Mutating a minibinder against the CUB domain of platelet-derived growth factor C

The target is the CUB domain of platelet-derived growth factor C from Gekko japonicus.

Target sequence: HEKIITVSANGSIHSPKFPYTYPRNTVLVWRLVAIEENVLIQLTFDERFGLEDPEDDICKYDFVEVEEPSDGSILGRWCGSTAVPGKQISKGNQIRIRFVSDEYFPSEPGFCIHYTLL

Starting binder sequence: QSYREEMEKLFPRLERKAAKGKATAQEFDEVEEFAEERLNKKDRKEFLSRLKALREIVEAAAAQ

Here is the predicted structure of the unmutated complex.
Amino acid sequence: HEKIITVSANGSIHSPKFPYTYPRNTVLVWRLVAIEENVLIQLTFDERFGLEDPEDDICKYDFVEVEEPSDGSILGRWCGSTAVPGKQISKGNQIRIRFVSDEYFPSEPGFCIHYTLL
Amino acid sequence: QSYREEMEKLFPRLERKAAKGKATAQEFDEVEEFAEERLNKKDRKEFLSRLKALREIVEAAAAQ
């Protein structure tokens, strides 16, 4: 189930318990919706980022994913702890973020995304 | 469908974490608990032996 956040100022979302170990078997979806239709949403990841590592360079288990709602394209999917995801900018006034964890090997710190309007 | 198949998927994830020095004692304990509670006698013996070997490797590396 998707949580809709109406965006009129800067803010943040994060994995549960950030920066401590996130819960297992969790799916969380946020849709950020700016009040103004003619603005973009910029996402910046907190430098403290760590999820379970990928397998064969694929985030099979735990990940955070950013999607452009207007065309369904995936801006990125990230896991692991060796690099912080880069800045993301929406194509319109909305953006969707999805976090998934499975039953085993939850990690810390999780993630935190700071959002601003452009 | 079997618990052995689930363990075959789970054990390599622990091995990968162990190889990177990121596996915790709690994570070893969780996999051991799965083996003890869910696997049949034959599979339990096999996987507990493999877990013991992996844990000894990790402990030897940490003592360096």

All structures and binding changes here come from computational modelling, and none has been measured.

For this binder, the first trial, E27D with V31I, is predicted to help binding. Both positions lie in the binder's second helix and rest against target F105. The shorter D27 keeps that contact, while I31, one carbon larger than valine, also reaches target Y104. Fuller hydrophobic packing against these neighboring rings is a plausible reason for the gain, though neither mutation is tested alone. Both are carried into the running best.

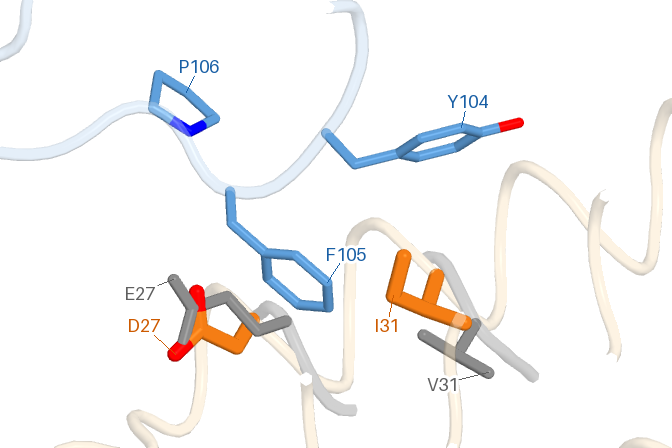
E27D and V31I near target Y104, F105 and P106, with old side chains in gray, new ones in orange and target residues in blue. Each close-up shows one of several predicted models, with close polar atoms joined by dashes; some don't hold up in repeat predictions, and the text doesn't count them.

Binding to the target under R13G and F34V is predicted to be severely impaired. In the running best, R13 on the binder's first helix forms salt bridges with target E52 and D102 and lies against target Y61 and F105. Binder F34, on the second helix, touches target R24 and Y104. The variant cannot be placed reliably on the target. Glycine removes both the charge and the packing surface of arginine and tends to destabilize helices, but the smaller V34 may also contribute. Neither mutation is kept.

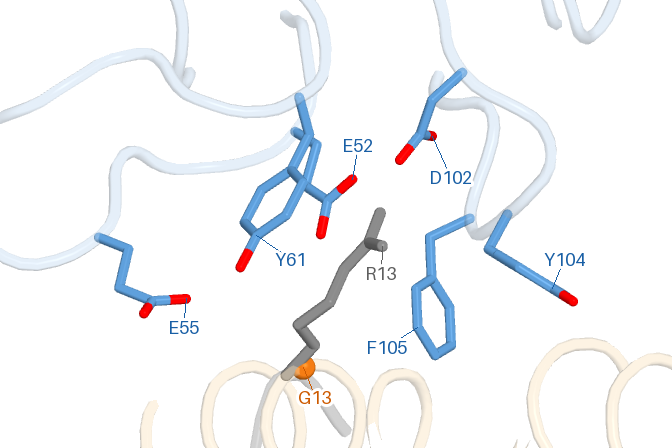
R13G laid onto the earlier pose, with target E52, Y61, D102 and F105.

The combined K9E, P12R, K20G and E30D change seems to help greatly in the model. Binder positions 9 and 12, in the first helix, previously had no steady partners. Now E9 touches and hydrogen-bonds to target Y61, and R12 forms a salt bridge with target E55. Replacing proline may also steady the helix. Binder D30 keeps the salt bridge to target R24 and adds packing against target Y104, while G20 gives up lysine's pairing with target D53.

Nearby, binder R13 gains a hydrogen bond to the backbone of target Y104, binder R16 settles against target D53, and binder K17 leaves target F105. The credit cannot be divided among the four mutations, and all enter the running best.

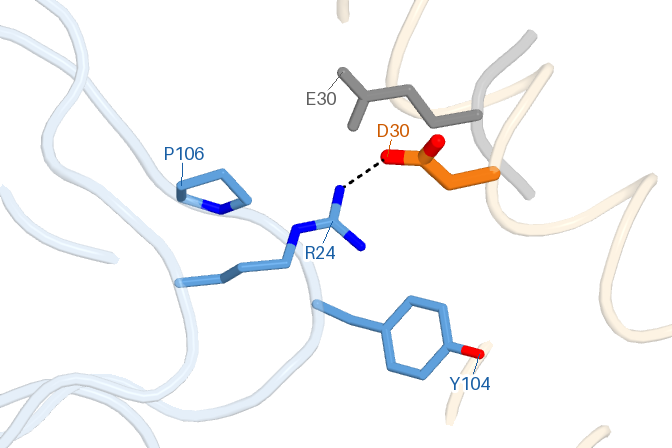
E30D beside target R24, Y104 and P106.

For predicted binding to the target, R16K with D30A is strongly detrimental. Binder R16, in the first helix, lies along target D53 and E55, forms a salt bridge with the latter and hydrogen-bonds to the backbone of target P54. Lysine keeps only the backbone bond, suggesting that positive charge alone does not replace arginine's long reach and broad guanidinium group. Binder A30 still touches target Y104 but cannot pair with target R24. Binder E9 also loses target Y61, and R13 loses its backbone bond, although K17 regains target F105. The pair is discarded.

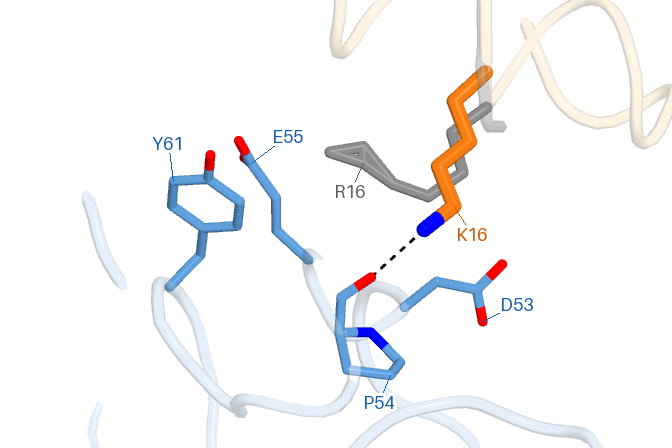
R16K beside target D53, P54, E55 and Y61.

R16M with D30N leaves the binder's predicted hold on the target much looser than that of the running best. No dependable bound structure emerges. Both replacements are uncharged, so they cannot reproduce the salt bridges to target E55 and R24, which may explain the loss. The running best stands.

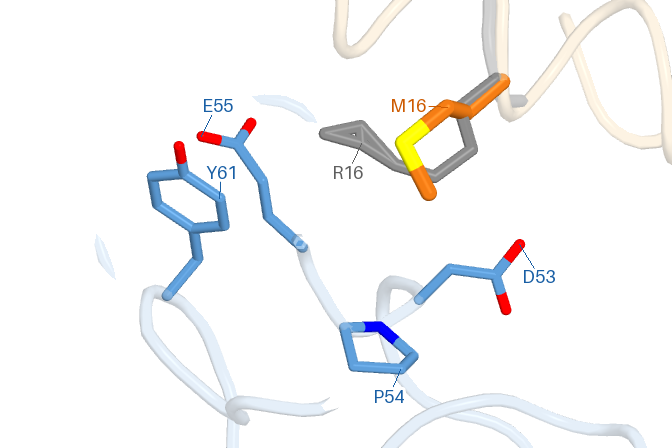
R16M laid onto the earlier pose, with target D53, P54 and E55.

Consider R12H, R13F, K22S and D27M. Relative to the running best, predicted affinity is sharply lowered, and the binder's placement becomes uncertain. Binder K22, in the loop between the first two helices, only grazed target S81, and D27 rested on target F105. The arginines seem the larger sacrifice, since a mostly neutral histidine and a phenylalanine are poor partners for target E55, E52 and D102. That remains an inference, and all four mutations are dropped.

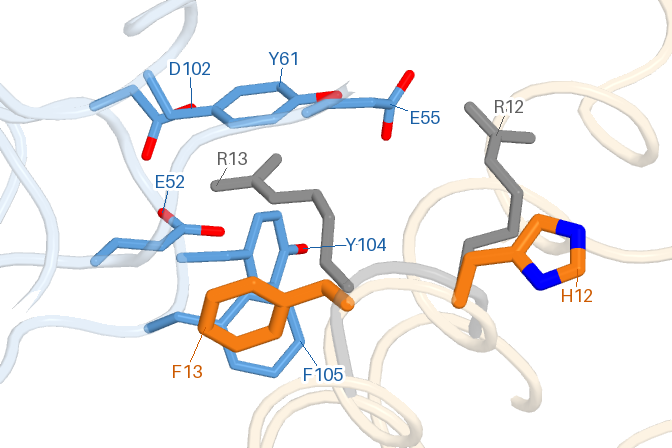
R12H and R13F laid onto the earlier pose, with target E52, E55, Y61, D102 and F105.

For this binder, L14I with F34M is predicted to hinder binding greatly. In the first helix, I14 meets target F105 as leucine did, and M34 packs against target Y104, which F34 only brushed. However, binder D30 and I31 both lose contact with that tyrosine. The new shapes may disturb how the helices fit around the target's rings, though the contacts do not fully explain so large a loss. Neither mutation is retained.

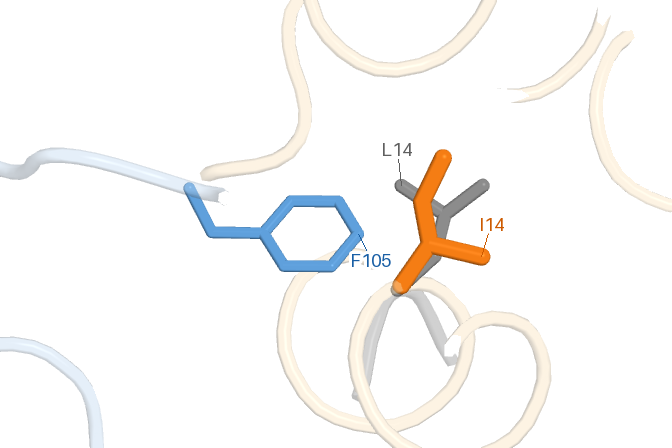
L14I beside target F105.

Modelled binding under R16Y and K17I is badly impaired, with no trustworthy arrangement of the complex. Tyrosine cannot supply binder R16's salt bridge to target E55, and the isoleucine side chain cannot donate a hydrogen bond to the backbone of target P106, the partner of binder K17. Removing positive charge from a helix that faces acidic loops is a likely cause. The running best is unchanged.

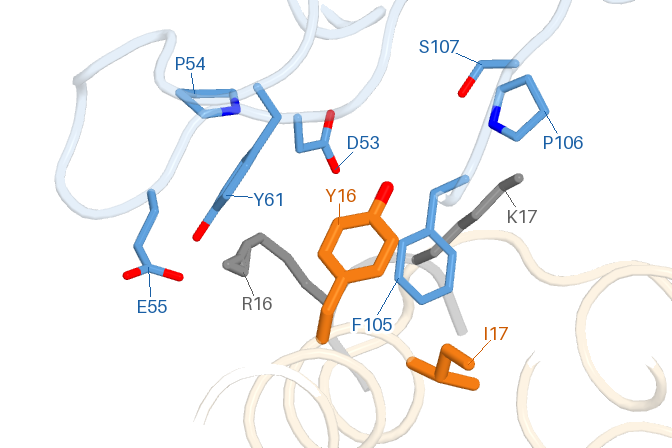
R16Y and K17I laid onto the earlier pose, with target D53, E55, F105 and P106.

The L14Y and D30S change seems to hurt in the prediction. Binder Y14 still meets target F105, and S30 still meets target Y104, but the salt bridge to target R24 is gone. Although binder L10 gains target F105, E9 loses its hydrogen bond to target Y61, R16 leaves target D53, and I31 leaves target Y104. Either the missing charge or a shift around the bulkier tyrosine could be responsible. Both mutations are set aside.

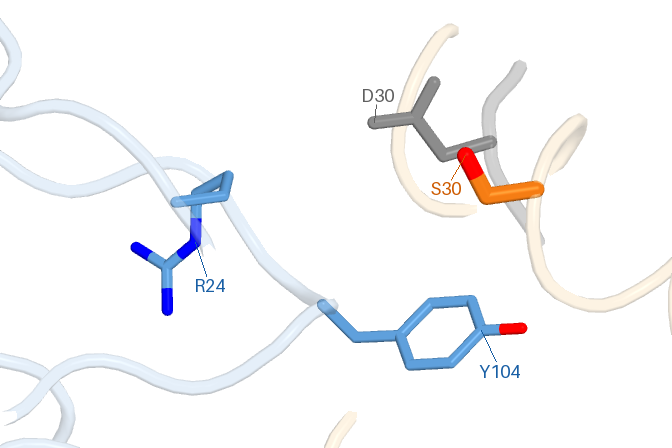
D30S beside target R24 and Y104.

For computed binding to the target, D30E with I31A is detrimental. Binder E30 keeps the salt bridge with target R24 and adds a hydrogen bond to the backbone of target F105, but A31 loses isoleucine's contact with target Y104 and F105. Again binder L10 gains target F105 and E9 loses its hydrogen bond. A reasonable reading is that the new contacts do not repay the lost hydrophobic packing at position 31. The binder keeps D30 and I31.

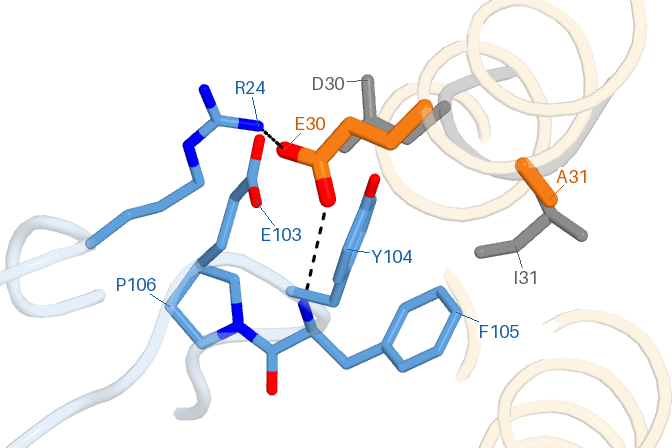
D30E and I31A near target R24, Y104 and F105.

E9R with F34M leaves the binder's modelled hold far looser, and no bound position is well supported. The first mutation reverses the charge of the residue that hydrogen-bonds to target Y61, close to target K60, where repulsion is conceivable. F34M also appeared in an earlier large loss, however, so the reversal cannot take all the blame. Neither goes forward.

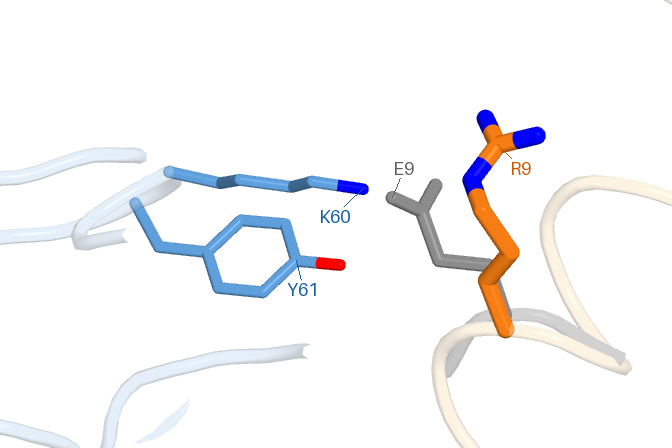
E9R near target K60 and Y61.

Consider E9L with R12D. Against the running best, the binder's expected affinity is greatly lowered. Binder L9 loses target Y61 and only skims target E103, while D12 has no lasting partner. Binder R13 also loses its backbone bond, and R16 its contact with target D53. An acid in place of the arginine that paired with target E55 probably turns attraction into repulsion. The pair is rejected.

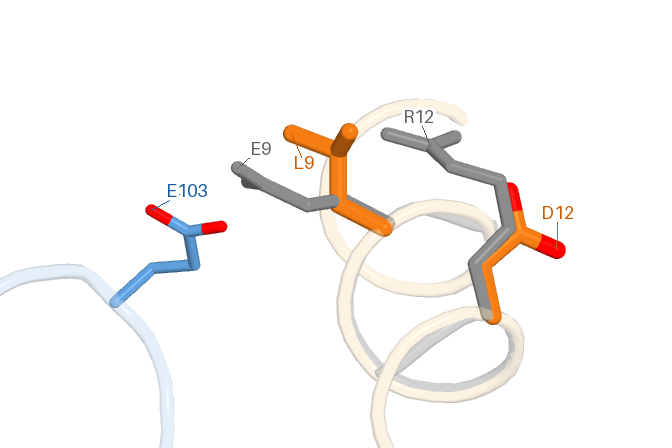
E9L and R12D with target E103, the old binder laid onto the new pose.

For this binder, R12A with L14R is computed to hinder binding severely, leaving no reliable complex to inspect. Alanine removes the salt bridge to target E55, and arginine puts a charge where leucine packed against target F105. Burying a charge without a partner is costly, which may be why this added arginine fails to compensate for the one removed. The running best stays.

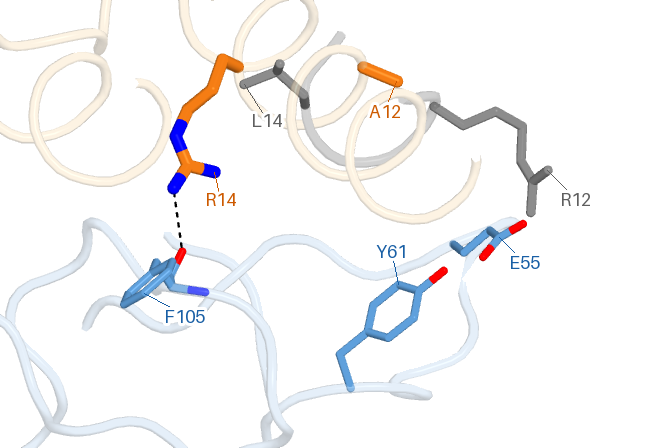
R12A and L14R near target E55, Y61 and F105.

Binding under L10Y and I31V is predicted to be heavily impaired, and the docking is uncertain. Binder L10, in the first helix, and I31 both lay against target Y104, with I31 also touching target F105. Valine at 31 was compatible with a bound structure in the starting design, so crowding by the larger Y10 is a plausible further cause. Both mutations are dropped.

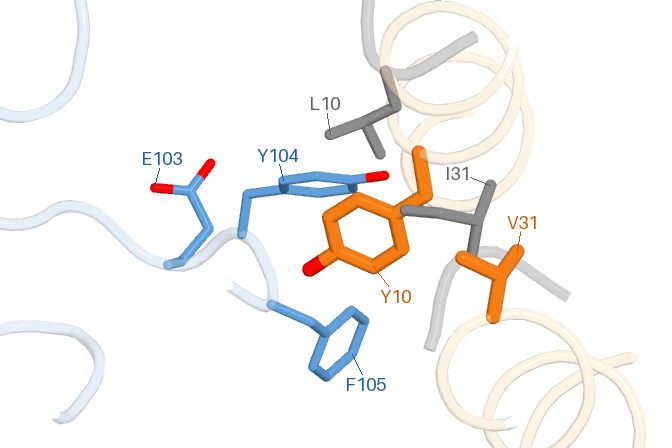
L10Y and I31V near target E103, Y104 and F105.

The R13E, R16M, K17H and D30Y change seems to hurt greatly in the model, which finds no convincing way to seat the binder. E13 brings negative charge to the position that paired with target E52 and D102. The other mutations replace the binder's partners for target E55, P106 and R24. Charge complementarity probably breaks down broadly, and none of the four is kept.

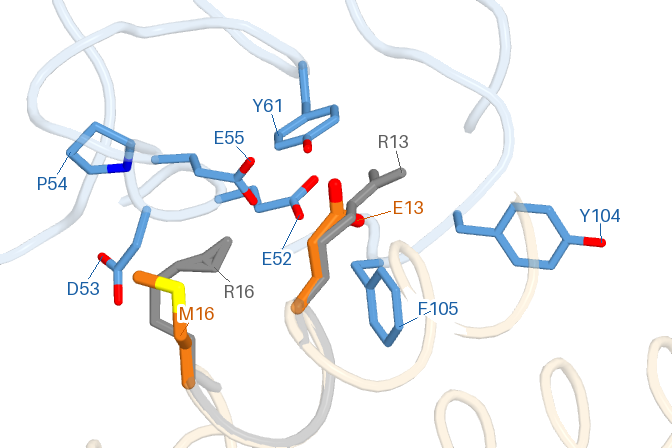
R13E and R16M laid onto the earlier pose, with target E52, D53, E55 and Y61.

For predicted binding, R13Y with I31L is highly detrimental, and the new contacts cannot be established. Tyrosine might pack among the target's aromatic rings, but it cannot form salt bridges with target E52 and D102. Glycine, phenylalanine, glutamate and tyrosine at binder position 13 have all accompanied large losses, which points to a need for arginine, although each came with other mutations. Here leucine's different branching may matter too. The running best stands.

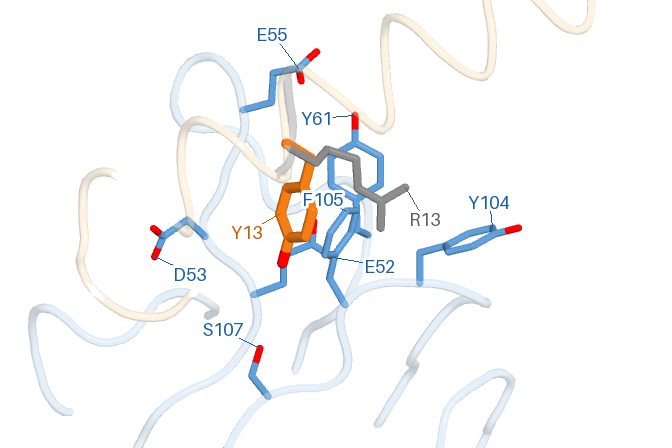
R13Y laid onto the earlier pose, with target E52, Y61, Y104 and F105.

R12D, K17Y, K22N and D30Y together leave the binder's predicted hold much looser, with no settled placement. The set removes the side chains that paired with target E55 and R24, along with the lysines near target P106 and S81. A less positive face presumably suits the acidic loops poorly, and the tyrosines may add crowding. All four are discarded.

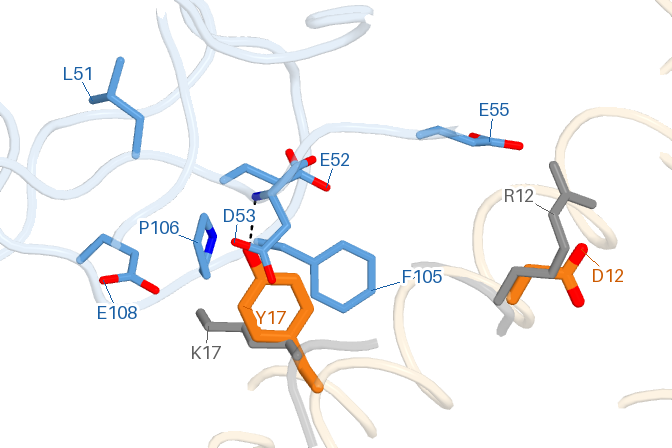
R12D and K17Y near target E52, D53, E55, F105 and P106.

Consider E6R with K17R. Relative to the running best, predicted affinity is raised. Binder E6, early in the first helix, had no stable contact, whereas R6 forms a salt bridge with target E103. Binder R17 keeps the hydrogen bond to the backbone of target P106 and also lies against target F105, as suits arginine's flat end group. Binder K22 gains a salt bridge with target D53. These gains apparently outweigh the loss of binder E9's hydrogen bond, R13's backbone bond and R16's packing against target D53. Both mutations join the running best, with their separate contributions unknown.

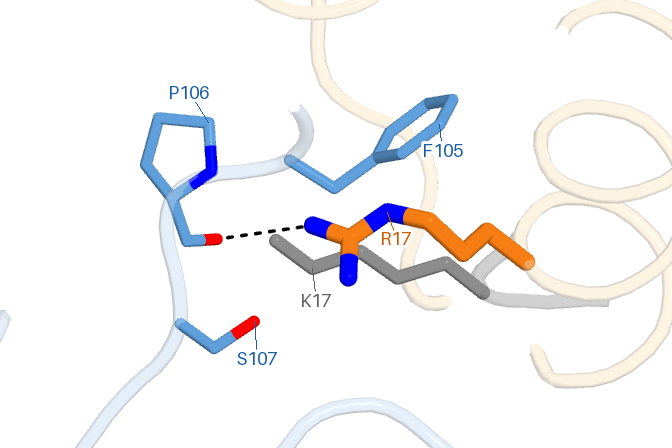
K17R beside target F105, P106 and S107.

For this binder, E9V with L10V is predicted to hinder binding greatly. V9 scarcely reaches target Y61, against which E9 packed, while V10 keeps target Y104 and adds target F105. These contacts hardly account for the size of the loss. Valine branches close to the backbone and is a poor helix former, so adjacent valines may weaken the first helix. Neither is kept.

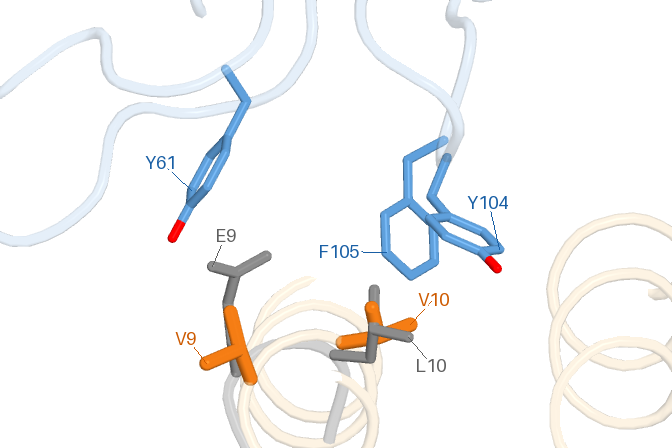
E9V and L10V near target Y61, Y104 and F105.

The overall best design carries E6R, K9E, P12R, K17R, K20G, E27D, E30D and V31I. It is predicted to bind far better than the starting design, and its interface is modelled with confidence.

Final binder sequence: QSYRERMEELFRRLERRAAGGKATAQDFDDIEEFAEERLNKKDRKEFLSRLKALREIVEAAAAQ

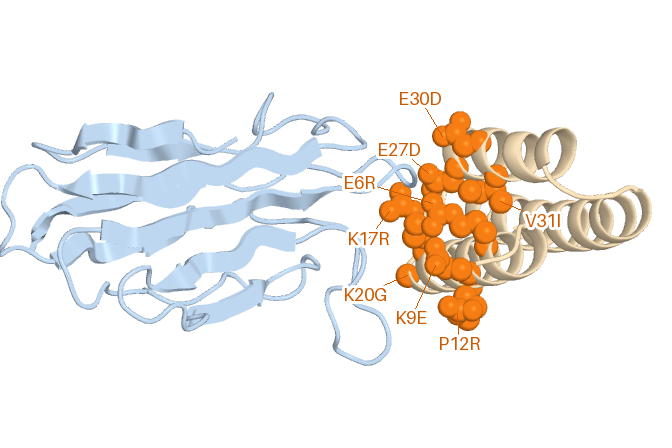
The final complex, with the target in pale blue, the binder in pale orange and side chains that differ from the start as orange spheres.

The predictions favor a binder that meets this target's acidic loops with arginines along its first helix. Binder R13 pairs with target E52 and D102, R12 and R16 with target E55, and R6 with target E103. Binder R17 reaches target F105 and the backbone of target P106, while K22 in the binder's loop pairs with target D53. They also favor a close hydrophobic fit around target Y104 and F105, supplied by binder L10, L14, I31 and F34. Acidic residues suit the edges of this patch, with binder E9 against target Y61, D27 against target F105, and D30 against target Y104. An acid at binder position 30 also pairs with target R24 in several earlier models.

Because mutations always came in groups, the preference at any one position is an inference. With that caution, the predictions argue against replacing binder R12, R13 or R16, even with lysine at 16, and against removing the acids at 9 and 30. They also disfavor changing the size or branching of the hydrophobic side chains at 10, 14, 31 and 34, or putting a charge at 14.